The target is a DUF3568 family protein from a Verrucomicrobiota bacterium, and the binder is a minibinder of 88 residues. Every structure and every binding outcome described here was computed by a model; none was measured.

Target sequence: MKFKWMSLLALSIATLGLSGCVETLDGRHQAGVPLVKDRIEGRYEASPAQLWTATKDVLKHQGTLLSEDTLKNVLEASVDERTIWVKVEEFDTRTTRLLVQARTKGGSPDLEMAAFIDKQIAVRLASGNLTPASAKH
Starting binder sequence, the first baseline: MKLVKLLKLFKQLKGTSHIMIVQIEDEDVYSYIIFNKNGNVFILFRDEDGNSDYRQIHIDYDNEEDFEKVEEVYEEGLKKFKKRRKKR

A model of the two together, with the target as the first chain:
């Protein structure tokens, strides 16, 4: 019964490592599987305000927006039984950093969901009524 | 497929869609070029390791020289994105 022992090892590792803690983008901690990539880092040639608005629109369209933390610049939502966190940060004078984190209810990472949300944000920016960053022809 | 031909067809299409997305795979980089009929063009580069880059340009669909700008920005952006991944 090798699977029985592997299940016990997995439970023990989750219990022993950092108390099975995963830090979410809003600075809180949750139970989950640590040390596995759960977030996308995007570098956007767009303003923080444009990204914030586009992210809210995407999260409301794909699921339910749970919170808006304007002090930490983090949006939290529920999409297809995943919790999604999106953080908007200044990166440099032309570029904004967008971080997208996704976890299942059980605390497992879901990088594919994070990548999906990142792509939808890019699509939303492309389809939105944005003021051009620089005028061309 | 030639991008210029695709853009000409996209400009002529009628309907509710104002967006066309062209997906390009180069090794382990997945790229999406997002065309809006209003002339805004957005390019997303992504890999399987959680990195992405996003660029925007504006084109005039009545000026076919602008279509070549899309290809130029894509190629330069891809090169820079691959460099970003190797610095780590």
């Amino acid at each position: 019964m090798k699977f029985k022992w592997m299940s016990l090892l997995a439970l023990s590792i989750a219990t022993l490592g950092l108390s099975g803690c995963v830090e979410t983008l809003d600075g809180r901690h949750q139970a989950g599987v640590p040390l596995v990539k759960d977030r996308i880092e995007g570098r956007y040639e767009a303003s923080p305000a444009q990204l914030w608005t586009a992210t809210k629109d995407v999260l409301k369209h794909q699921g339910t927006l749970l919170s808006e933390d304007t002090l930490k610049n983090v949006l939290e939502a529920s999409v297809d039984e995943r919790t999604i966190w999106v953080k908007v940060e200044e990166f440099d004078t032309r570029t904004t950093r967008l971080l997208v984190q996704a976890r299942t209810k059980g605390g497992s990472p879901d990088l594919e969901m994070a990548a999906f949300i990142d792509k939808q944000i890019a699509v939303r920016l492309a389809s939105g009524n944005l003021t051009p960053a620089s005028a061309k022809h | 497929m030639k991008l210029v031909k695709l853009l000409k067809l996209f400009k002529q299409l009628k309907g509710t869609s104002h967006i066309m997305i062209v997906q390009i795979e180069d090794e382990d980089v997945y790229s999406y070029i997002i065309f809006n009929k209003n002339g805004n063009v957005f390019i997303l580069f992504r890999d399987e390791d959680g990195n992405s880059d996003y660029r925007q340009i504006h084109i005039d669909y009545d000026n076919e020289e602008d279509f070549e700008k899309v290809e130029e920005v894509y190629e330069e952006g891809l090169k820079k994105f691959k460099k970003r991944r190797k610095k780590r």

## Variant 1: N36D/D53E

Once the N36D/D53E swaps were made, the binder was predicted to bind the target more tightly, and this variant became the baseline. In the starting design, Asn36, on the binder's second strand, used its side chain to hydrogen-bond the backbone of the target's Ala126. Asp36 lost that bond and rested against the target's Leu130 instead. Residue 53, on the fourth strand, stayed acidic and only grazed the target's Arg43. Several contacts elsewhere were also lost, including the bond from the binder's Arg46 to the backbone of Ala115, so the contacts do not explain the gain.

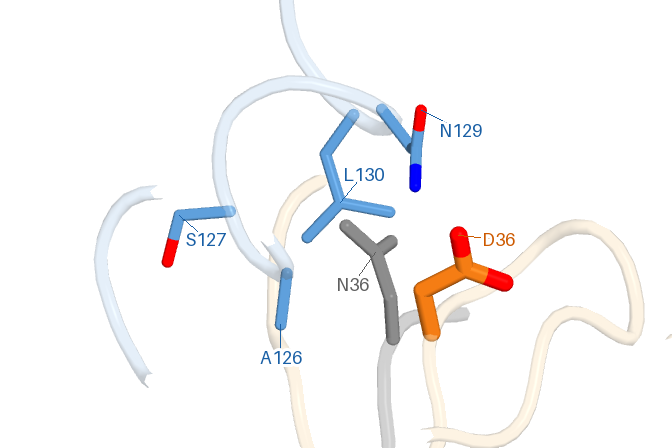
Close-up of N36D, with the old side chain in gray, the new one in orange, and the target's Ala126, Ser127, Asn129 and Leu130 in blue. Each close-up shows one of several predicted models, with close polar atoms joined by dashes; only those that persist from model to model count as bonds in the text.

## Variant 2: N40K/F42W/G50A

In the N40K/F42W/G50A variant, recognition of the target was predicted to be much poorer, and the baseline stayed. The model no longer settled on a reliable way for the binder to dock. In the baseline, Phe42, on the third strand, lay against the target's Ala126 and Asn129, while Gly50, in a loop, paired backbone to backbone with the target's Glu41. Asn40 had no lasting contact. Alanine and tryptophan are both larger than the residues they replaced, so crowding may have contributed, but the three swaps cannot be separated.

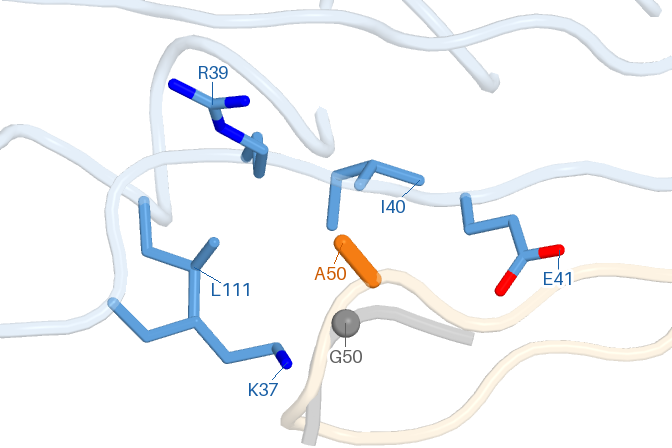
Close-up of G50A, laid onto the earlier design's pose, with the target's Lys37, Arg39, Ile40, Glu41 and Leu111.

## Variant 3: I19L/R84W

I19L/R84W left the binder a weaker one by prediction, so the baseline stayed. Arg84, on the second helix, had made a salt bridge with the target's Glu41 and a side-chain hydrogen bond to that residue's backbone, despite lying close to the like-charged Arg43. Trp84 kept only the packing against Arg43. On the first strand, Leu19 held the contact with the target's Leu130 and added Ala126 and Ser127. The likelier cause is therefore the lost salt bridge, since tryptophan carries no charge to offer Glu41.

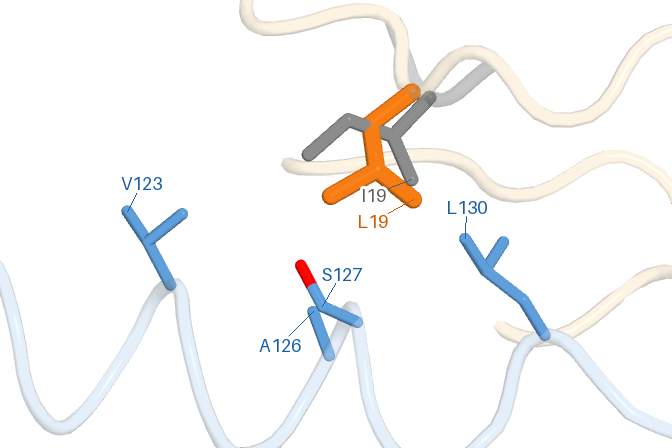
Close-up of I19L, with the target's Val123, Ala126, Ser127 and Leu130.

## Variant 4: I19L/K37N/E53K

Once the I19L/K37N/E53K swaps were made, the binder was predicted to bind the target much more loosely, without a dependable pose, and the baseline stayed. Ile19 had rested on the target's Leu130, and the binder's Lys37, in a loop, had only brushed that same leucine. Glu53 sat at the edge of the target's Arg43. Lysine there would place two positive charges near each other, a plausible source of trouble, though the variant does not isolate it.

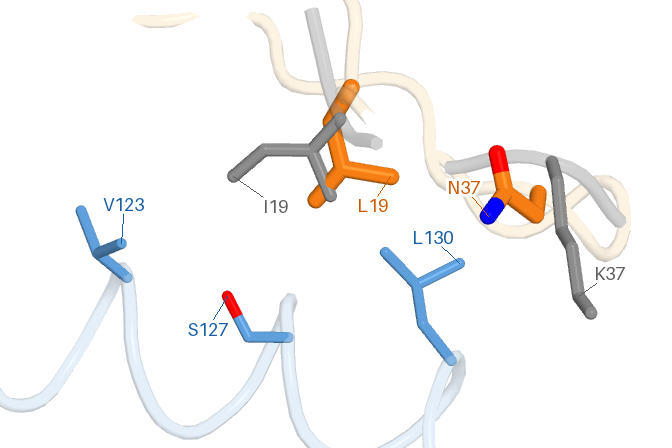
Close-up of I19L and K37N, laid onto the earlier design's pose, with the target's Val123, Ser127 and Leu130.

## Variant 5: D49S/S52M/R55K

In the D49S/S52M/R55K variant, recognition of the target was predicted to be much poorer, and the baseline stayed. Ser52, on the fourth strand, had paired through its backbone with the target's Glu41 and Arg43, and its side chain had hydrogen-bonded Asp118. Nearby, the backbone of the binder's Asp49 had bonded to the target's Lys37, and Arg55 had lain against Glu45. No trustworthy pose replaced these contacts. Methionine cannot make serine's side-chain hydrogen bond to Asp118, which may be part of the cause.

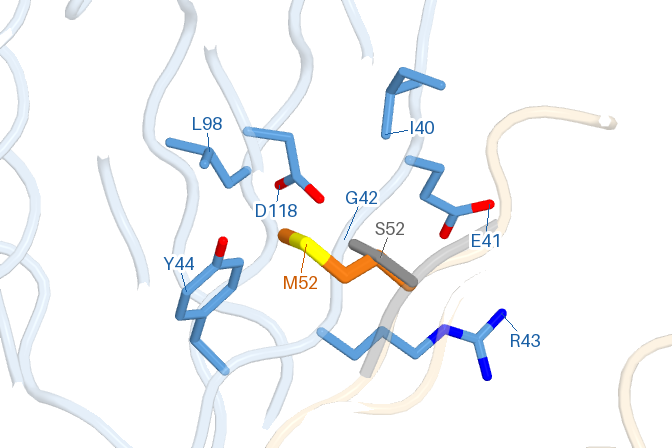
Close-up of S52M, laid onto the earlier design's pose, with the target's Ile40, Glu41, Gly42, Arg43, Tyr44, Leu98 and Asp118.

## Variant 6: Q56W/R84W

Q56W/R84W left the binder a weaker one by prediction, and the baseline stayed. Gln56, at the end of the fourth strand, had used its side chain to bond the backbone of the target's Glu45. Trp56 bonded Glu45 through its own backbone and spread over Glu45, Pro132 and Ser134. Trp84, however, again gave up both the salt bridge and the hydrogen bond to Glu41. The added surface contact apparently did not make up for the lost charge pairing.

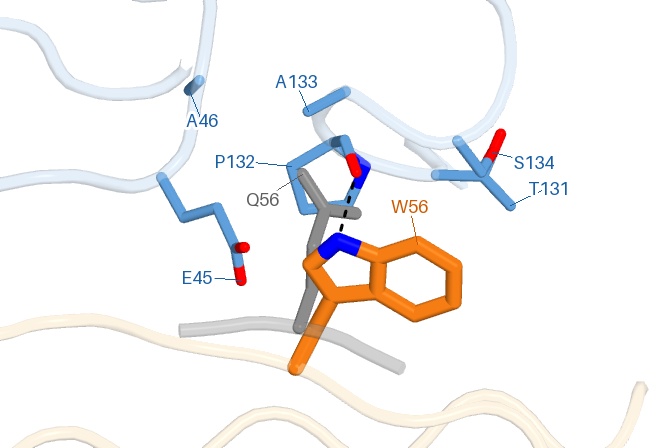
Close-up of Q56W, with the target's Glu45, Ala46, Thr131, Pro132, Ala133 and Ser134.

## Variant 7: I19L/Q56W

Once the I19L/Q56W swaps were made, the binder was predicted to bind the target about as before, so the baseline stayed. Leu19 moved its contact from the target's Leu130 to Ser127. Trp56 kept a backbone hydrogen bond to Glu45 and packed against it, while the binder's Arg55 lost its own contact with Glu45. Each of these swaps had earlier been paired with R84W in a weaker variant. Together, without R84W, they cost nothing, which points to the loss of Arg84 as the damaging change.

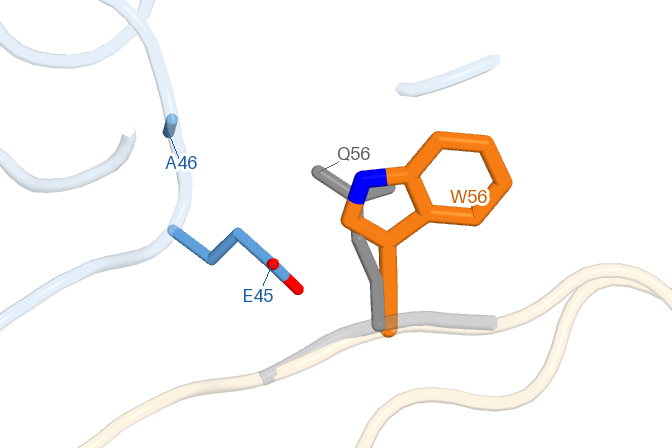
Close-up of Q56W, with the target's Glu45 and Ala46.

## Variant 8: F42L/S52P

In the F42L/S52P variant, recognition of the target was predicted to be much poorer, and the baseline stayed. The modelled complex lost its definite arrangement. Phe42 had covered the target's Ala126 and Asn129, and Ser52 had held Glu41 and Arg43 by backbone pairing and Asp118 by its side chain. Proline lacks the backbone N–H common in strand pairing and has no hydroxyl, so S52P is a reasonable suspect, though F42L came with it.

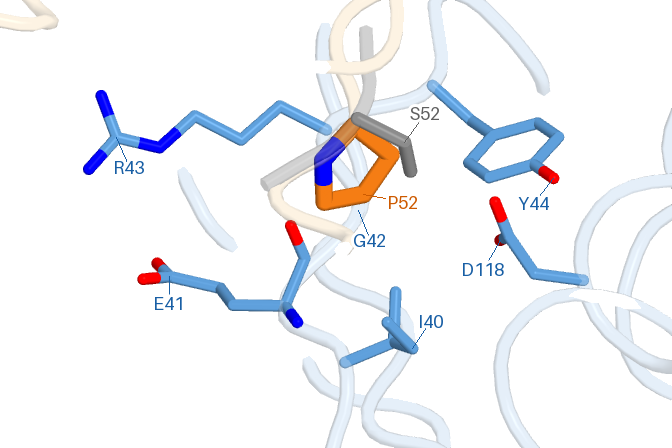
Close-up of S52P, laid onto the earlier design's pose, with the target's Ile40, Glu41, Gly42, Arg43, Tyr44 and Asp118.

## Variant 9: D36N/Y54L/Q56W

D36N/Y54L/Q56W left the binder a stronger one by prediction, and it became the baseline. Asn36 regained the side-chain bond to the backbone of the target's Ala126. On the fourth strand, Leu54 kept Tyr54's backbone pairing with Arg43 and Glu45 and its contact with Tyr44, but gave up Ala122 and Leu125. Trp56 packed on Glu45 and Pro132. The binder's Asn38 also gained hydrogen bonds to Asn129 and to the backbone of Gly128. This extra polar contact may have helped, but the three swaps share the credit.

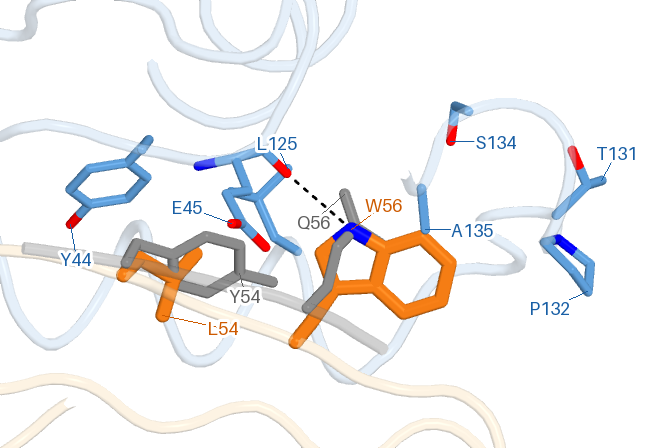
Close-up of Y54L and Q56W, with the target's Tyr44, Glu45, Leu125, Thr131, Pro132, Ser134 and Ala135.

## Variant 10: I19L/F42G

Once the I19L/F42G swaps were made, the binder was predicted to bind the target about as before, and the baseline stayed. Phe42 had packed against the target's Leu125 and Ala126; Gly42, having no side chain, touched nothing steadily. Leu19 lay on Ser127, just as Ile19 had, and the binder's Glu53 gained contact with Arg43. That new meeting of opposite charges may have offset some of the loss, but the contacts do not fully explain why removing an aromatic ring cost so little.

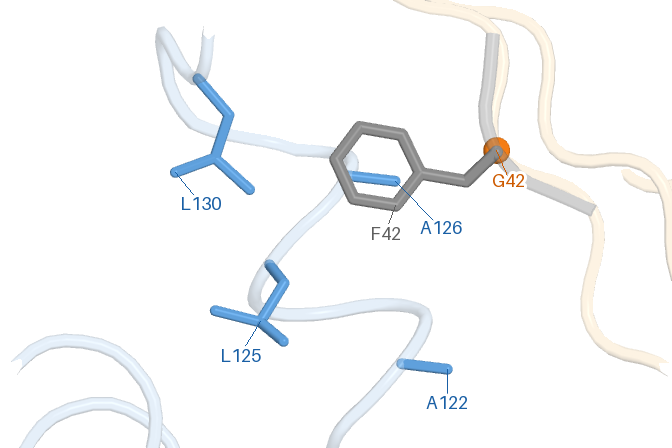
Close-up of F42G, with the target's Ala122, Leu125, Ala126 and Leu130.

## Variant 11: I34A/D49R/L54R

In the I34A/D49R/L54R variant, recognition of the target was predicted to be much poorer, and the baseline stayed. Ile34, on the second strand, had filled the space beside the target's Ala122, Val123 and Ala126. Leu54 had packed on Tyr44, and Asp49 had skirted Lys37. The model found no stable placement for the changed binder. D49R would set a positive charge near the positive Lys37, a possible handicap, but the smaller Ala34 and the charged Arg54 are equally open to blame.

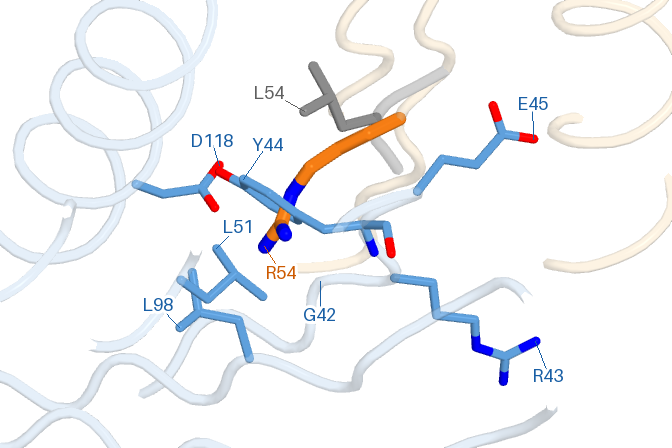
Close-up of L54R, laid onto the earlier design's pose, with the target's Gly42, Arg43, Tyr44, Glu45, Leu51, Leu98 and Asp118.

## Variant 12: I19L/F42Y/K87E

I19L/F42Y/K87E left the binder a stronger one by prediction, and it became the baseline. Tyr42 kept Phe42's contacts with the target's Leu125 and Ala126 and added Pro132. Leu19 stayed on Ser127, and residue 87, on the second helix, had no lasting contact before or after. Leu54 also gained Ala122. The wider reach of Tyr42 is a plausible contributor, but no variant separates it from the other two swaps.

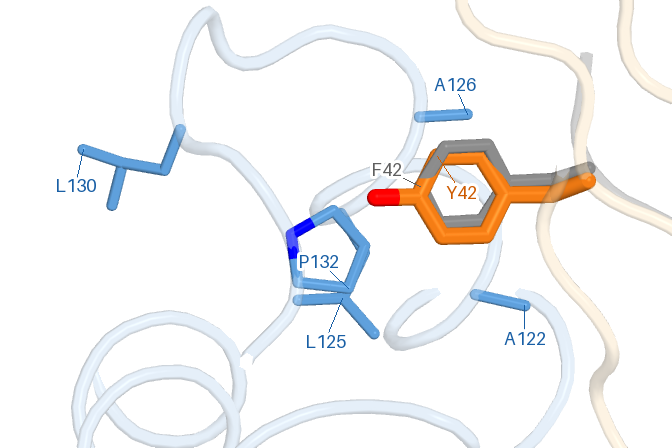
Close-up of F42Y, with the target's Ala122, Leu125, Ala126, Leu130 and Pro132.

## Variant 13: L44F/S52I/W56E

Once the L44F/S52I/W56E swaps were made, the binder was predicted to bind the target much more loosely, and the baseline stayed. Leu44, on the third strand, had packed on the target's Lys119 and Ala122; Ser52 had held Glu41, Arg43 and Asp118; Trp56 had covered Thr131 and Pro132 while its backbone bonded Glu45. None of this survived in a credible pose. Glu56 would bring a negative charge near the negative Glu45, one likely problem among three changes.

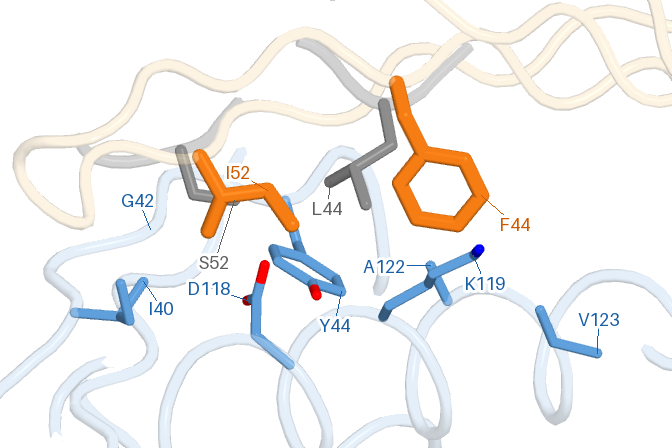
Close-up of S52I and L44F, laid onto the earlier design's pose, with the target's Ile40, Gly42, Tyr44, Asp118, Lys119, Ala122 and Val123.

## Variant 14: R46Q/D49S/L54F

In the R46Q/D49S/L54F variant, recognition of the target was predicted to be much poorer, and the baseline stayed. Arg46, on the third strand, had reached the backbone of the target's Ala115 with its side chain and packed on the same residue. Leu54 had rested on Tyr44 and Ala122, and Asp49 had passed near Lys37. Docking became uncertain. Glutamine is shorter than arginine and may not reach Ala115 as well. Bulk at position 54 is a less convincing reason, since Tyr54 had served in earlier baselines.

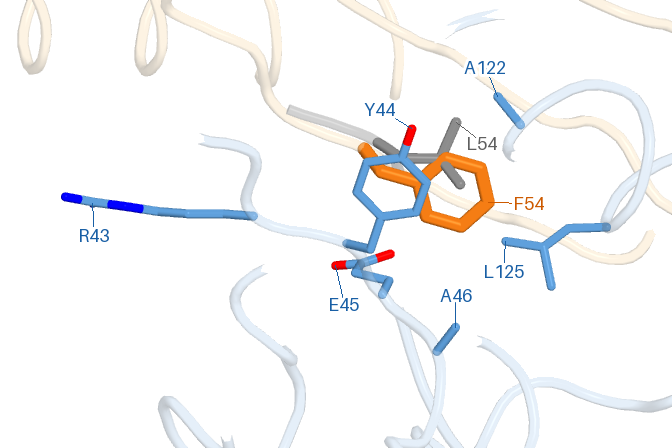
Close-up of L54F, laid onto the earlier design's pose, with the target's Arg43, Tyr44, Glu45, Ala46, Ala122 and Leu125.

## Variant 15: N36S/L44I/R55K

N36S/L44I/R55K left the binder a much weaker one by prediction, and the baseline stayed. Asn36 had bonded the backbone of the target's Ala126, Leu44 had packed on Lys119 and Ala122, and Arg55 had lain along Glu45. The variant gave no firm pose in which to trace their replacements. All three swaps look mild, and Lys55 even keeps the positive charge. Serine's shorter side chain may fall short of Ala126, but the contacts single out no culprit.

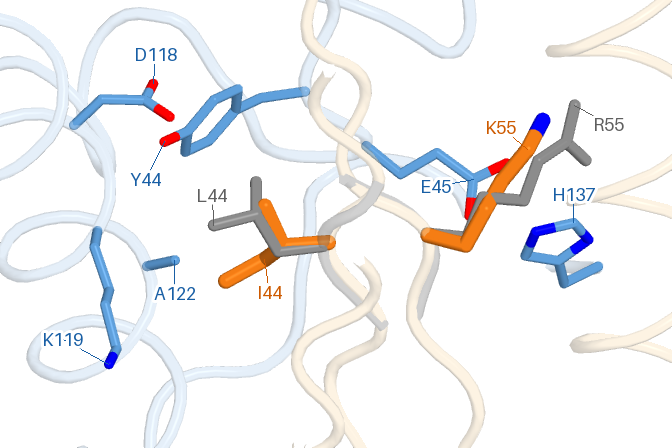
Close-up of L44I and R55K, laid onto the earlier design's pose, with the target's Tyr44, Glu45, Asp118, Lys119, Ala122 and His137.

## Variant 16: L44A/R46L/R55L

Once the L44A/R46L/R55L swaps were made, the binder was predicted to bind the target much more loosely, and the baseline stayed. Leu44 had covered Lys119 and Ala122, Arg46 had bonded the backbone of Ala115, and Arg55 had packed on the acidic Glu45. The model could not place the variant with any assurance. Leucine can offer neither arginine's charge nor its side-chain hydrogen bonds, so the loss of two arginines probably mattered, alongside the smaller Ala44.

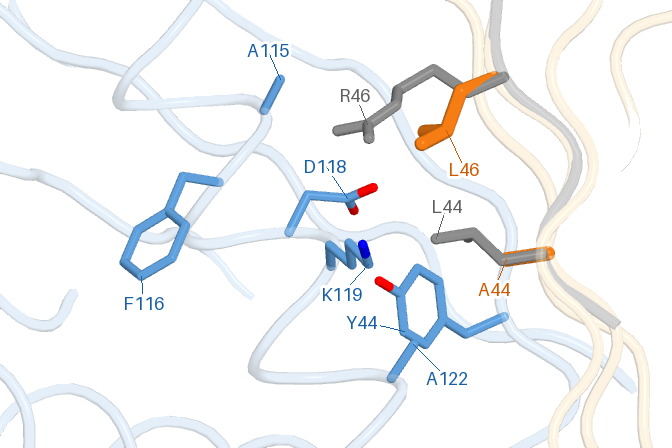
Close-up of R46L and L44A, laid onto the earlier design's pose, with the target's Tyr44, Ala115, Phe116, Asp118, Lys119 and Ala122.

## Variant 17: G15P/Y32D/Y42F

In the G15P/Y32D/Y42F variant, recognition of the target was predicted to be intact, neither better nor worse, and the baseline stayed. Tyr32, on the second strand, had packed on the target's Lys119; Asp32 formed a salt bridge with it. Phe42 kept Leu125 and Ala126 but lost Pro132. Residue 15, in a loop, touched nothing in either version. Arg46 gave up its bond to Ala115 and crowded the like-charged Lys119, and Ile34 lost Ala122 and Val123. The new salt bridge may have roughly balanced these losses.

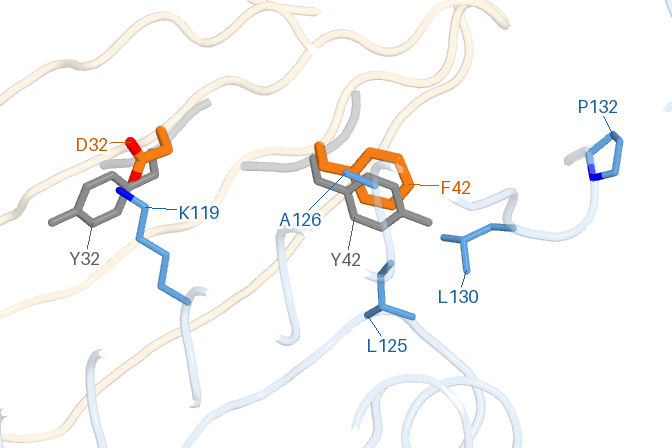
Close-up of Y42F and Y32D, with the target's Lys119, Leu125, Ala126, Leu130 and Pro132.

## Variant 18: I34R/Y42I

I34R/Y42I left the binder a much weaker one by prediction, and the baseline stayed. Ile34 had packed on the target's Ala122, Val123 and Ala126, and Tyr42 on Leu125, Ala126 and Pro132. No convincing pose remained. Arginine brings a charge to a nonpolar patch, which makes I34R the likelier cause, especially as an earlier baseline had tolerated glycine at position 42. Still, the two swaps were never tested apart.

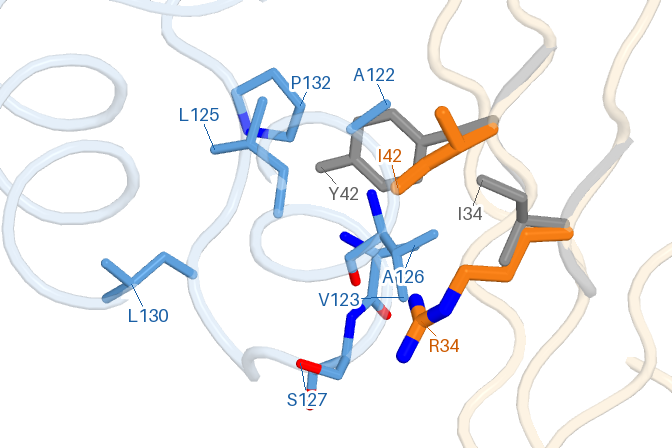
Close-up of I34R and Y42I, laid onto the earlier design's pose, with the target's Ala122, Val123, Leu125, Ala126, Ser127, Leu130 and Pro132.

## The final design

The best design overall was the I19L/F42Y/K87E variant, which also carried D53E, Y54L and Q56W from earlier rounds. It was predicted to bind much more strongly than the starting design, in a confidently modelled pose.

Final binder sequence: MKLVKLLKLFKQLKGTSHLMIVQIEDEDVYSYIIFNKNGNVYILFRDEDGNSELRWIHIDYDNEEDFEKVEEVYEEGLKKFKKRRKER

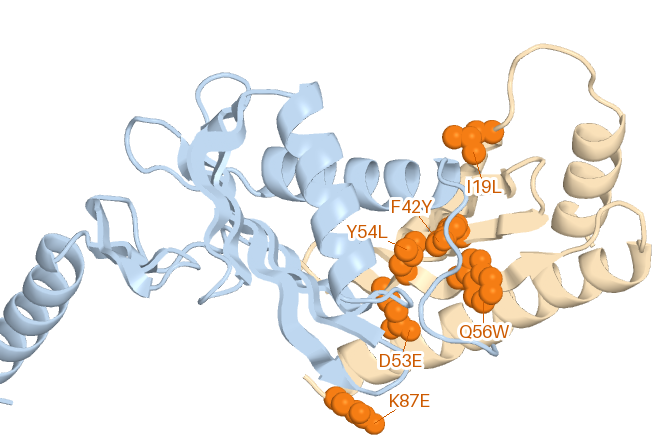
The whole final complex, with the target in pale blue, the binder in pale orange, and the side chains that differ from the start shown as orange spheres.

## What this target wants from a binder

The predictions favor a binder whose fourth strand pairs with the target's strand from Glu41 to Glu45. Ser52 suits that edge: methionine, proline and isoleucine there all appeared in variants that failed badly. Leucine worked at position 54, as tyrosine had, while arginine and phenylalanine came with failures. Tryptophan at 56 can cover Thr131 and Pro132, but its benefit was never isolated, and glutamate is best avoided beside Glu45.

Against the helix from Ala115 to Ser127, the predictions favor a nonpolar Ile34 and Leu44, with Asn36 bonding Ala126's backbone; aspartate was also accepted at 36. Position 42 is more forgiving: tyrosine, phenylalanine and even glycine were tolerated, though tryptophan, leucine and isoleucine each appeared in failed combinations. Position 32 accepted tyrosine or aspartate beside Lys119.

Charge needs care. Arg84 pairs with Glu41, and both variants that replaced it were weaker, the clearest single warning here. Arg46 and Arg55 are best kept, as is an acid at 53 near Arg43, although their replacements were tested only in company. Most failures combined several swaps at contacting positions, so these remain cautions rather than proven rules.